The target is a xylose isomerase-like TIM barrel domain-containing protein from Halobacteria.

Target sequence: MRDYDVAVQTVVYQDYDLDGLLAELAETPVDTVELWGAHLSPADDEAAIEAGEAALAEAGVSICGYGVADLEGTEEAEAHVAFADRLGADYVTVNYPPARDDITEALCGLGETYGVDVAIHNYSSVHHDDLDAVFSSVADVRDVLARHDHPRLGVCVDTGHFLVMDESPEEAVPALGERIRAVHLKDTSEAEIEDAPGAGVLDLREFVGLLDEHATLAQPLVVEYELDEDVTAELVEAYGRIRAAMA

Starting minibinder: MRRLRLLLEALRRAARAYHNRFRAFARRNGGRGSNAAFAELRQEYRQARRELRQELRQASDQDR

Structure prediction before any mutation:
């Protein structure tokens, strides 16, 4: 079993600004993030971006990825891919309509130009009304990846959104294989639709074992959930559950 | 059982409505969707979630 690093998607800290979330992370074993655009964005002015970069560096926090970027067209795609490169991120997570092959082709070219992996992120009925306008199934993702065989194009598997759609994350891993470039570990339970990994129905040990067998993931497992309170304590608990699943 | 499913569906509808409004607001504000102006909408969603979660706990306890 590979010993993956564990990161957090900063959306976990949606009630905090960047300085606040960095202070919270200092109390945890997690020192790597996928950075959410609400915390730092290519639309921010240059002084704010520089201050954010300095705060991350001073806190000793690494940036594995940036996202999820919701794309409506090809022109806005470059701003997000270029920003991931500026941050030193290895990947950008993206969301857009699966039928938009023009966006997919633009992302492939941008990923090559900026040296950043582009990872399509799946979603569910928890976030979107029109499921045909987002990647909501393993088949949606597999079909686009089959049409676009580019080394920079892959998938970010969000386990929670697949579970909400009655798709199996355990079946998603072998189906998507070496095209998996990122993972958002998220669970679902009766108490919380977007729960911390290991607190719901996700079989962490089985999922991580399948990643080791079928994928070539070189990135951290990224914790994601949407809870109202005690988010730092839950991050520590989730970290422990994921570490135990790898042992 | 059927009551618990209806409560879970209500939670999913509330979450979807919140995320639709969040994305619309974030798009108008250059991707910055977690500022103070959005906090009221988030509190409304969280209040609805707390009430539905309490109903779920009560329904689960009564099934014992």
């Amino acid at each position: 079993m590979r010993d993956y690093d564990v990161a957090v998607q900063t959306v976990v800290y949606q009630d905090y600004d960047l300085d606040g979330l960095l202070a919270e992370l200092a109390e945890t074993p997690v020192d790597t993030v996928e950075l959410w655009g609400a915390h730092l964005s290519p639309a921010d002015d240059e002084a704010a971006i520089e201050a954010g970069e300095a705060a991350l560096a001073e806190a000793g926090v690494s940036i594995c990825g940036y996202g999820v970027a919701d794309l409506e067209g090809t022109e806005e795609a470059e701003a997000h891919v270029a920003f991931a490169d500026r941050l030193g991120a290895d990947y950008v997570t993206v969301n857009y309509p699966p039928a938009r092959d023009d966006i997919t082709e633009a992302l492939c070219g941008l990923g090559e130009t900026y040296g950043v992996d582009v990872a399509i992120h799946n979603y569910s009925s928890v976030h979107h009304d029109d499921l045909d306008a987002v990647f909501s199934s393993v088949a949606d993702v597999r079909d686009v990846l089959a049409r676009h065989d580019h080394p920079r194009l892959g998938v970010c598997v969000d386990t929670g959104h697949f579970l909400v759609m009655d798709e199996s994350p355990e079946e998603a891993v072998p189906a998507l294989g070496e095209r998996i470039r990122a993972v958002h570990l998220k669970d679902t339970s009766e108490a919380e639709i977007e729960d911390a990994p290991g607190a719901g129905v996700l079989d962490l040990r089985e999922f991580v074992g399948l990643l080791d067998e079928h994928a070539t993931l070189a990135q951290p497992l990224v914790v994601e959930y949407e809870l109202d309170e005690d988010v730092t304590a839950e991050l520590v608990e989730a970290y422990g559950r994921i570490r135990a699943a790898m042992a | 059982m059927r009551r618990l499913r209806l409560l879970l569906e209500a939670l999913r509808r509330a979450a979807r409505a919140y995320h639709n409004r969040f994305r619309a607001f974030a798009r108008r504000n250059g991707g910055r969707g977690s500022n103070a102006a959005f906090a009221e909408l988030r509190q409304e969603y969280r209040q609805a979630r707390r009430e539905l979660r309490q109903e779920l706990r009560q329904a689960s306890d009564q099934d014992r």

All structures here are computed models of the binder on its target, and all binding outcomes are predictions rather than measurements.

The first step is N20V, in the binder's first helix, where the asparagine hydrogen-bonds to target D129. The mutation is expected to help, and it joins the baseline, the best design so far. Valine only grazes target H127 and D129, and binder R16 loses its salt bridge to D129. However, binder R12 and H19 gain contacts with target V126, and binder R50 pairs with target D228, so the benefit may be indirect.

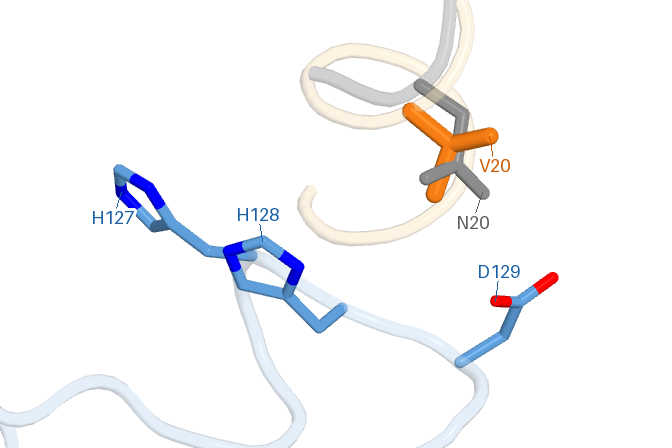
N20V near target H127, H128 and D129, with the old side chain in gray, the new one in orange and target residues in blue. In every panel, a dashed line is a polar contact in that particular model; the text goes by what most predictions agree on, which may be fewer bonds.

The next step combines L8I and F22R in the first helix with N35L in the second. F22 rests against target W36, while L8 and N35 have no lasting partner. Predicted affinity rises, and all three mutations are carried forward. I8 remains out of contact. R22 still lies against W36 and adds a hydrogen bond to target Q14 and a salt bridge to target E226, while L35 settles against target D17, W36 and H39. Either the charge pairing or the added packing could be responsible.

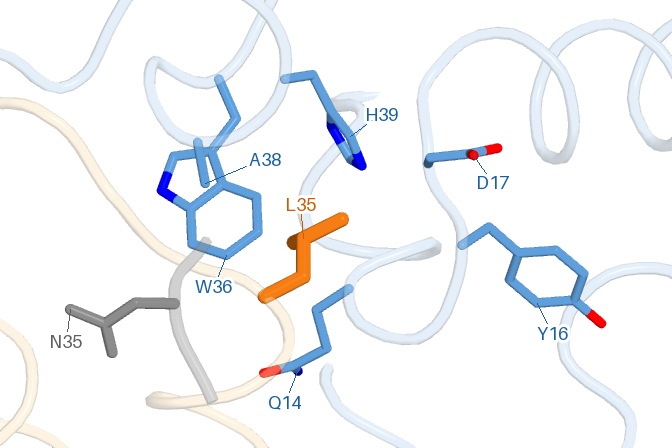
N35L among target D17, W36 and H39, with the old binder laid onto the new pose.

R42W replaces a second-helix arginine that hydrogen-bonds to target Q14 and forms a salt bridge with target D15. The result is a large predicted loss, and the baseline stands. Tryptophan touches target Q14, D15, E226 and L227, but makes neither polar interaction, and binder R49 loses its bridge to target E192. Broader packing appears to be a poor substitute for positive charge here.

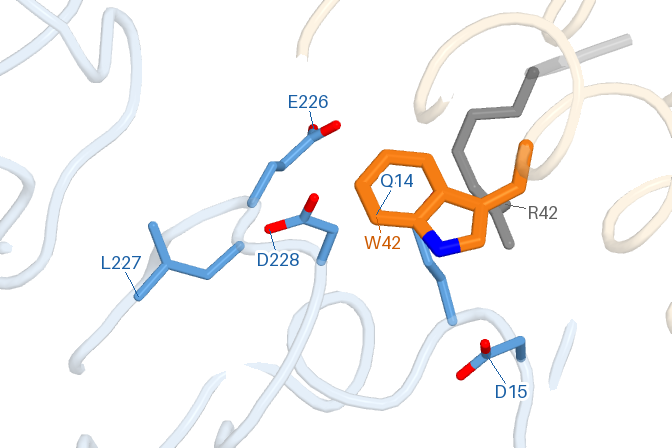
R42W with target Q14, D15, E226, L227 and D228.

L4V, L11M and R23Q come together in the first helix. L4 brushes target E190, and L11 leans on target I193. R23 lies against target D70 and H128, hydrogen-bonding to H128 and the backbone of target H127. This set is predicted to destabilize the complex severely and is dropped. V4 has no steady contact, M11 moves to target E192, and Q23 hydrogen-bonds to target D70, Y123 and H127. Binder R16 also loses its backbone bond to target V126. Removing a positive charge beside D70 is a plausible cause, though the other two mutations may contribute.

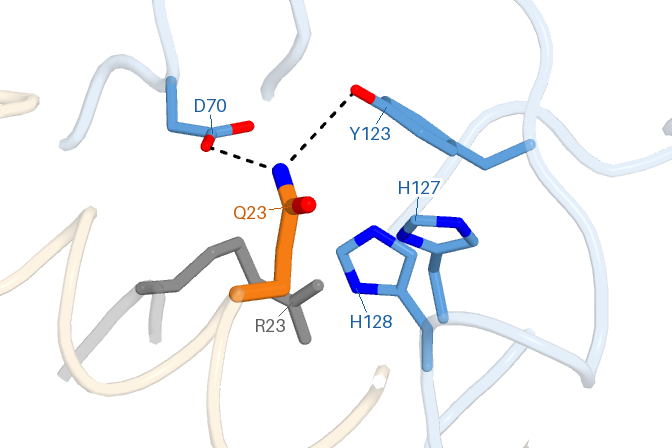
R23Q beside target D70, Y123, H127 and H128.

In the second helix, R53L changes an arginine that pairs with target E192. Predicted affinity falls sharply, so R53 stays. The variant cannot be placed reliably on the target, leaving no new contacts to read. Leucine cannot pair with a carboxylate, and the missing salt bridge is the likely cost.

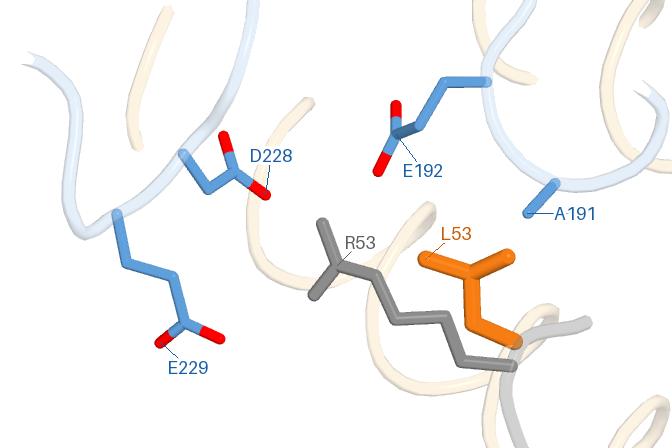
R53L laid onto the baseline pose, near target A191, E192 and D228.

Another step makes R16E, R42V and R53W at once. R16, in the first helix, lies along the target loop from S125 to D129 and bonds to its backbone. R42 engages target Q14 and D15, and R53 engages target E192. The combination is expected to hurt badly and is not kept. No trustworthy arrangement of the complex emerges. Removing three positive charges and adding a negative one probably works against this acidic surface, but no single mutation can be blamed.

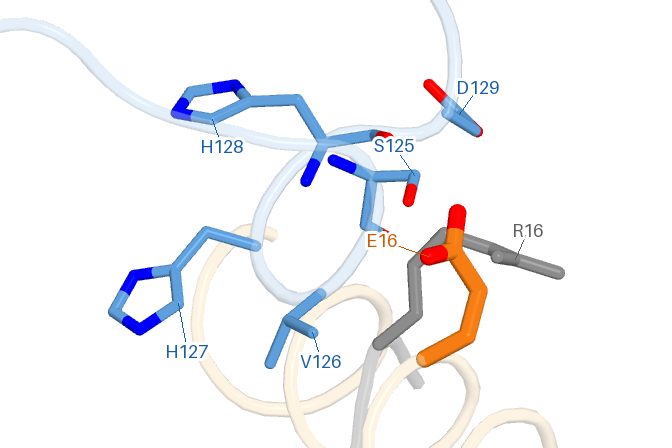
R16E overlaid on the baseline pose, alongside target S125 through D129.

R27D reverses the charge of a first-helix residue that bridges to target E72 and E76 and bonds to the backbone of target D70. A large predicted loss follows, and the baseline is unchanged. The binder's position becomes uncertain, but an aspartate facing these acidic residues would presumably turn attraction into repulsion.

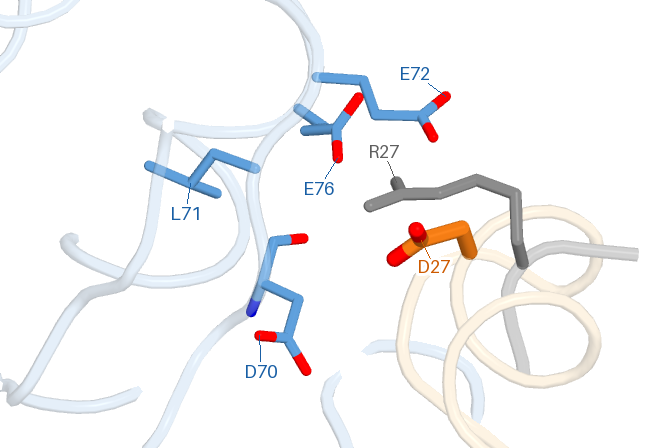
R27D on the baseline pose, with target D70, E72 and E76.

A15S adds a hydroxyl to a first-helix alanine that only skims target V126 and I193. This mutation is predicted to stabilize the complex and enters the baseline. Serine hydrogen-bonds to the backbone of V126, binder R12 comes to rest on that same residue, and binder H19 switches its hydrogen bond from target E194 to E226. The hydroxyl probably satisfies a backbone group while adding little bulk.

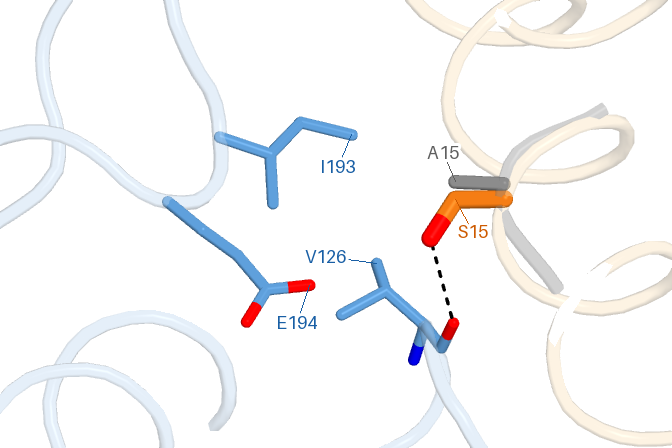
A15S next to target V126, I193 and E194.

Y18M, F38I and L56I span both helices. Y18 hydrogen-bonds to target Q14, F38 sits against target W36 and A38, and L56 against target E190 and A191. Predicted affinity falls, and none is retained. M18 lacks the bond to Q14 and merely brushes target E226, I38 keeps only W36, and I56 keeps only E190. Each position gives something up, so the cost may be shared.

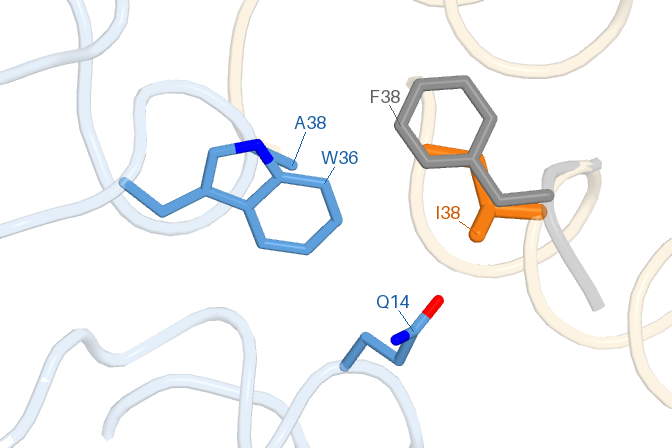
F38I with target Q14, W36 and A38.

A39Q lengthens a second-helix residue that has no regular contact with the target. It is expected to hurt, and alanine remains. Glutamine finds no partner either. Contacts shift in the binder's connecting loop, where R32 loses its salt bridge to target D44, but nothing at the mutated position explains the result.

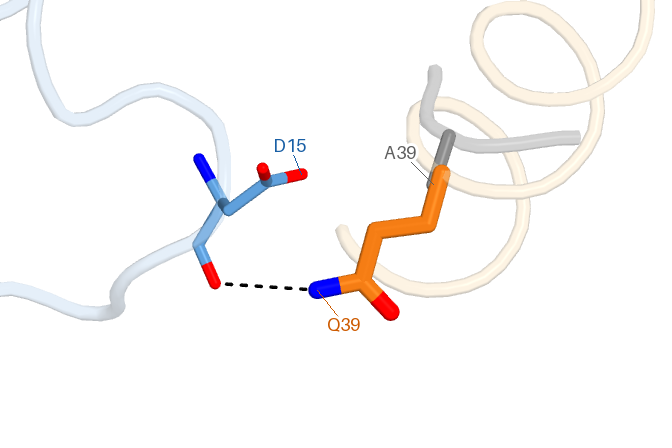
A39Q and target D15.

R42K puts lysine in place of the arginine that engages target Q14 and D15. Predicted affinity is essentially unchanged, and the baseline keeps arginine. Lysine preserves both the hydrogen bond and the salt bridge. Set beside R42W, this suggests that the position needs a positive charge on a long, flexible side chain, which either residue supplies.

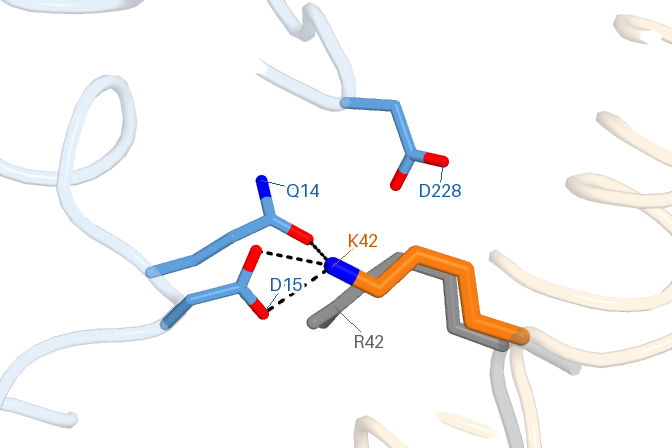
R42K near target Q14, D15 and D228.

R23H alters only the arginine that reaches target D70, H127 and H128. The predicted loss is large, and the mutation is set aside. The model yields no dependable binding geometry. Histidine is shorter and mostly uncharged, so it probably cannot both complement D70 and bond to the neighboring target loop.

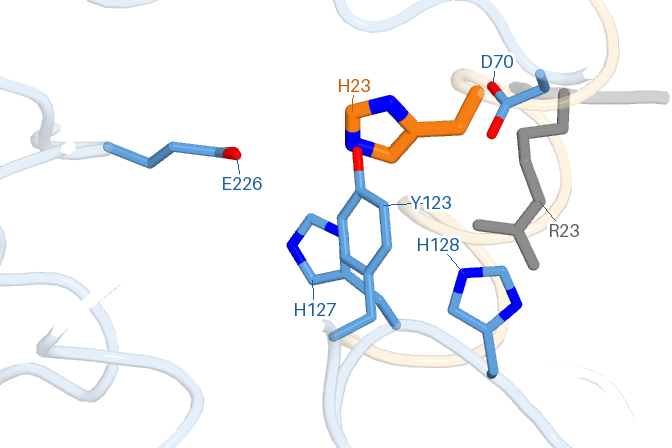
R23H superimposed on the baseline pose, among target D70, Y123, H127 and H128.

L52M changes a second-helix leucine in glancing contact with target E190 and A191. It is predicted to destabilize the complex, so leucine stays. Methionine holds no contact of its own, while binder R32 loses its bridge to target D44 and binder R42 its hydrogen bond to target Q14. How so peripheral a change would cause those losses is unclear.

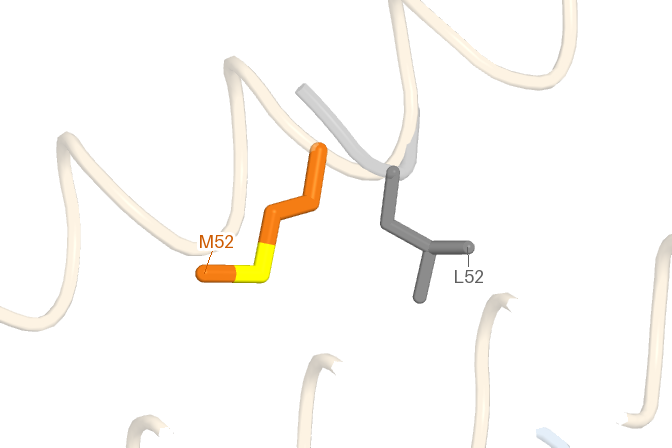
L52M with the old binder laid onto the new pose and no target residue close enough to draw.

With R42L, a medium-sized hydrophobic residue replaces the partner of target Q14 and D15. Predicted affinity falls steeply, and the baseline holds. Leucine scarcely reaches D15, binder R46 loses its bridge to target D228, and binder F38 comes away from target W36. Since lysine is tolerated while leucine and tryptophan are not, charge and hydrogen bonding seem to matter more than bulk.

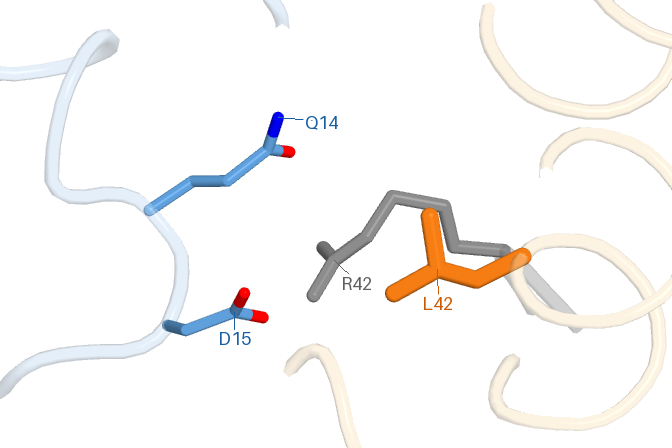
R42L beside target Q14 and D15.

R23S substitutes a small polar residue for the arginine lying against target D70 and H128 and bonded to target H127. This is expected to hurt greatly and is not adopted. The binder has no well-defined placement in the model. Serine offers neither reach nor charge, and together with R23H it suggests that R23Q could have been enough to cause the earlier combined loss.

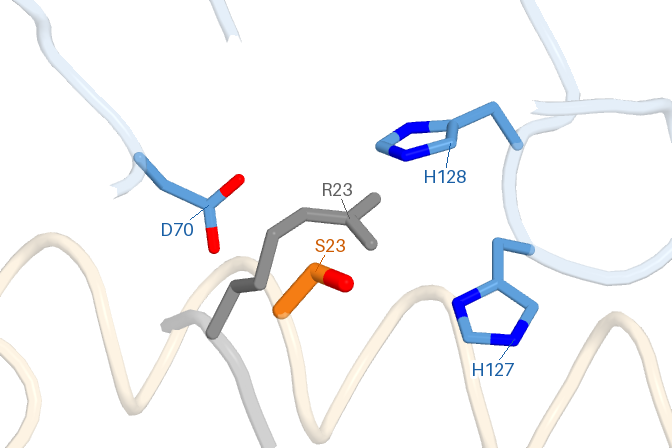
R23S laid onto the baseline pose, with target D70, H127 and H128.

S15Y enlarges the serine that hydrogen-bonds to the backbone of target V126. The mutation is predicted to destabilize the complex strongly, and serine is kept. Tyrosine presses against target V126, I193 and E194 and hydrogen-bonds to E194, but the binder shifts, and its R16 loses the backbone bond to V126 and its packing against target H128 and D129. Alanine and serine both fit here, so the ring probably gains its contacts by pushing the helix out of place.

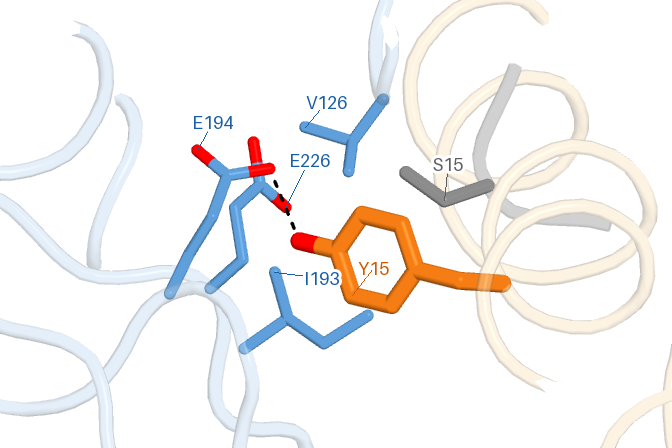
S15Y among target V126, I193, E194 and E226.

The best design overall carries L8I, A15S, N20V, F22R and N35L, and it represents a large predicted gain over the start.

Final sequence: MRRLRLLIEALRRASRAYHVRRRAFARRNGGRGSLAAFAELRQEYRQARRELRQELRQASDQDR

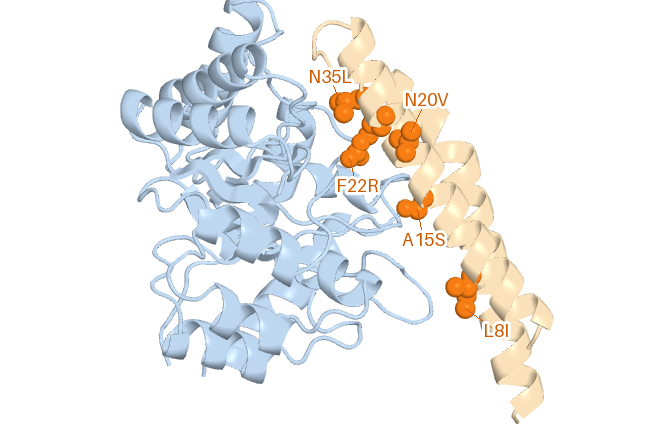
The whole final complex, with the target in pale blue, the binder in pale orange and the side chains that differ from the start as orange spheres.

The predictions favor a binder that meets this target's acidic loops with long, positively charged side chains. Single mutations support binder R23 at target D70, H127 and H128, R27 at target E72, R53 at target E192, and arginine or lysine at binder position 42 against target Q14 and D15. Binder R16, R32, R46 and R49 extend that network in the model, though none was changed alone.

Between the charges, the predictions favor a small hydrogen-bonding residue at binder position 15, facing the backbone of target V126, and valine over asparagine at binder position 20. Binder Y18, R22, L35 and F38 appear to suit the patch around target Q14, W36 and H39, on the weaker evidence of combined mutations. The changes to avoid are neutralizing or reversing the key charges, even in exchange for more packing, and crowding position 15 with a large ring. Even binder positions 39 and 52, with little or no contact, cannot be assumed free to change.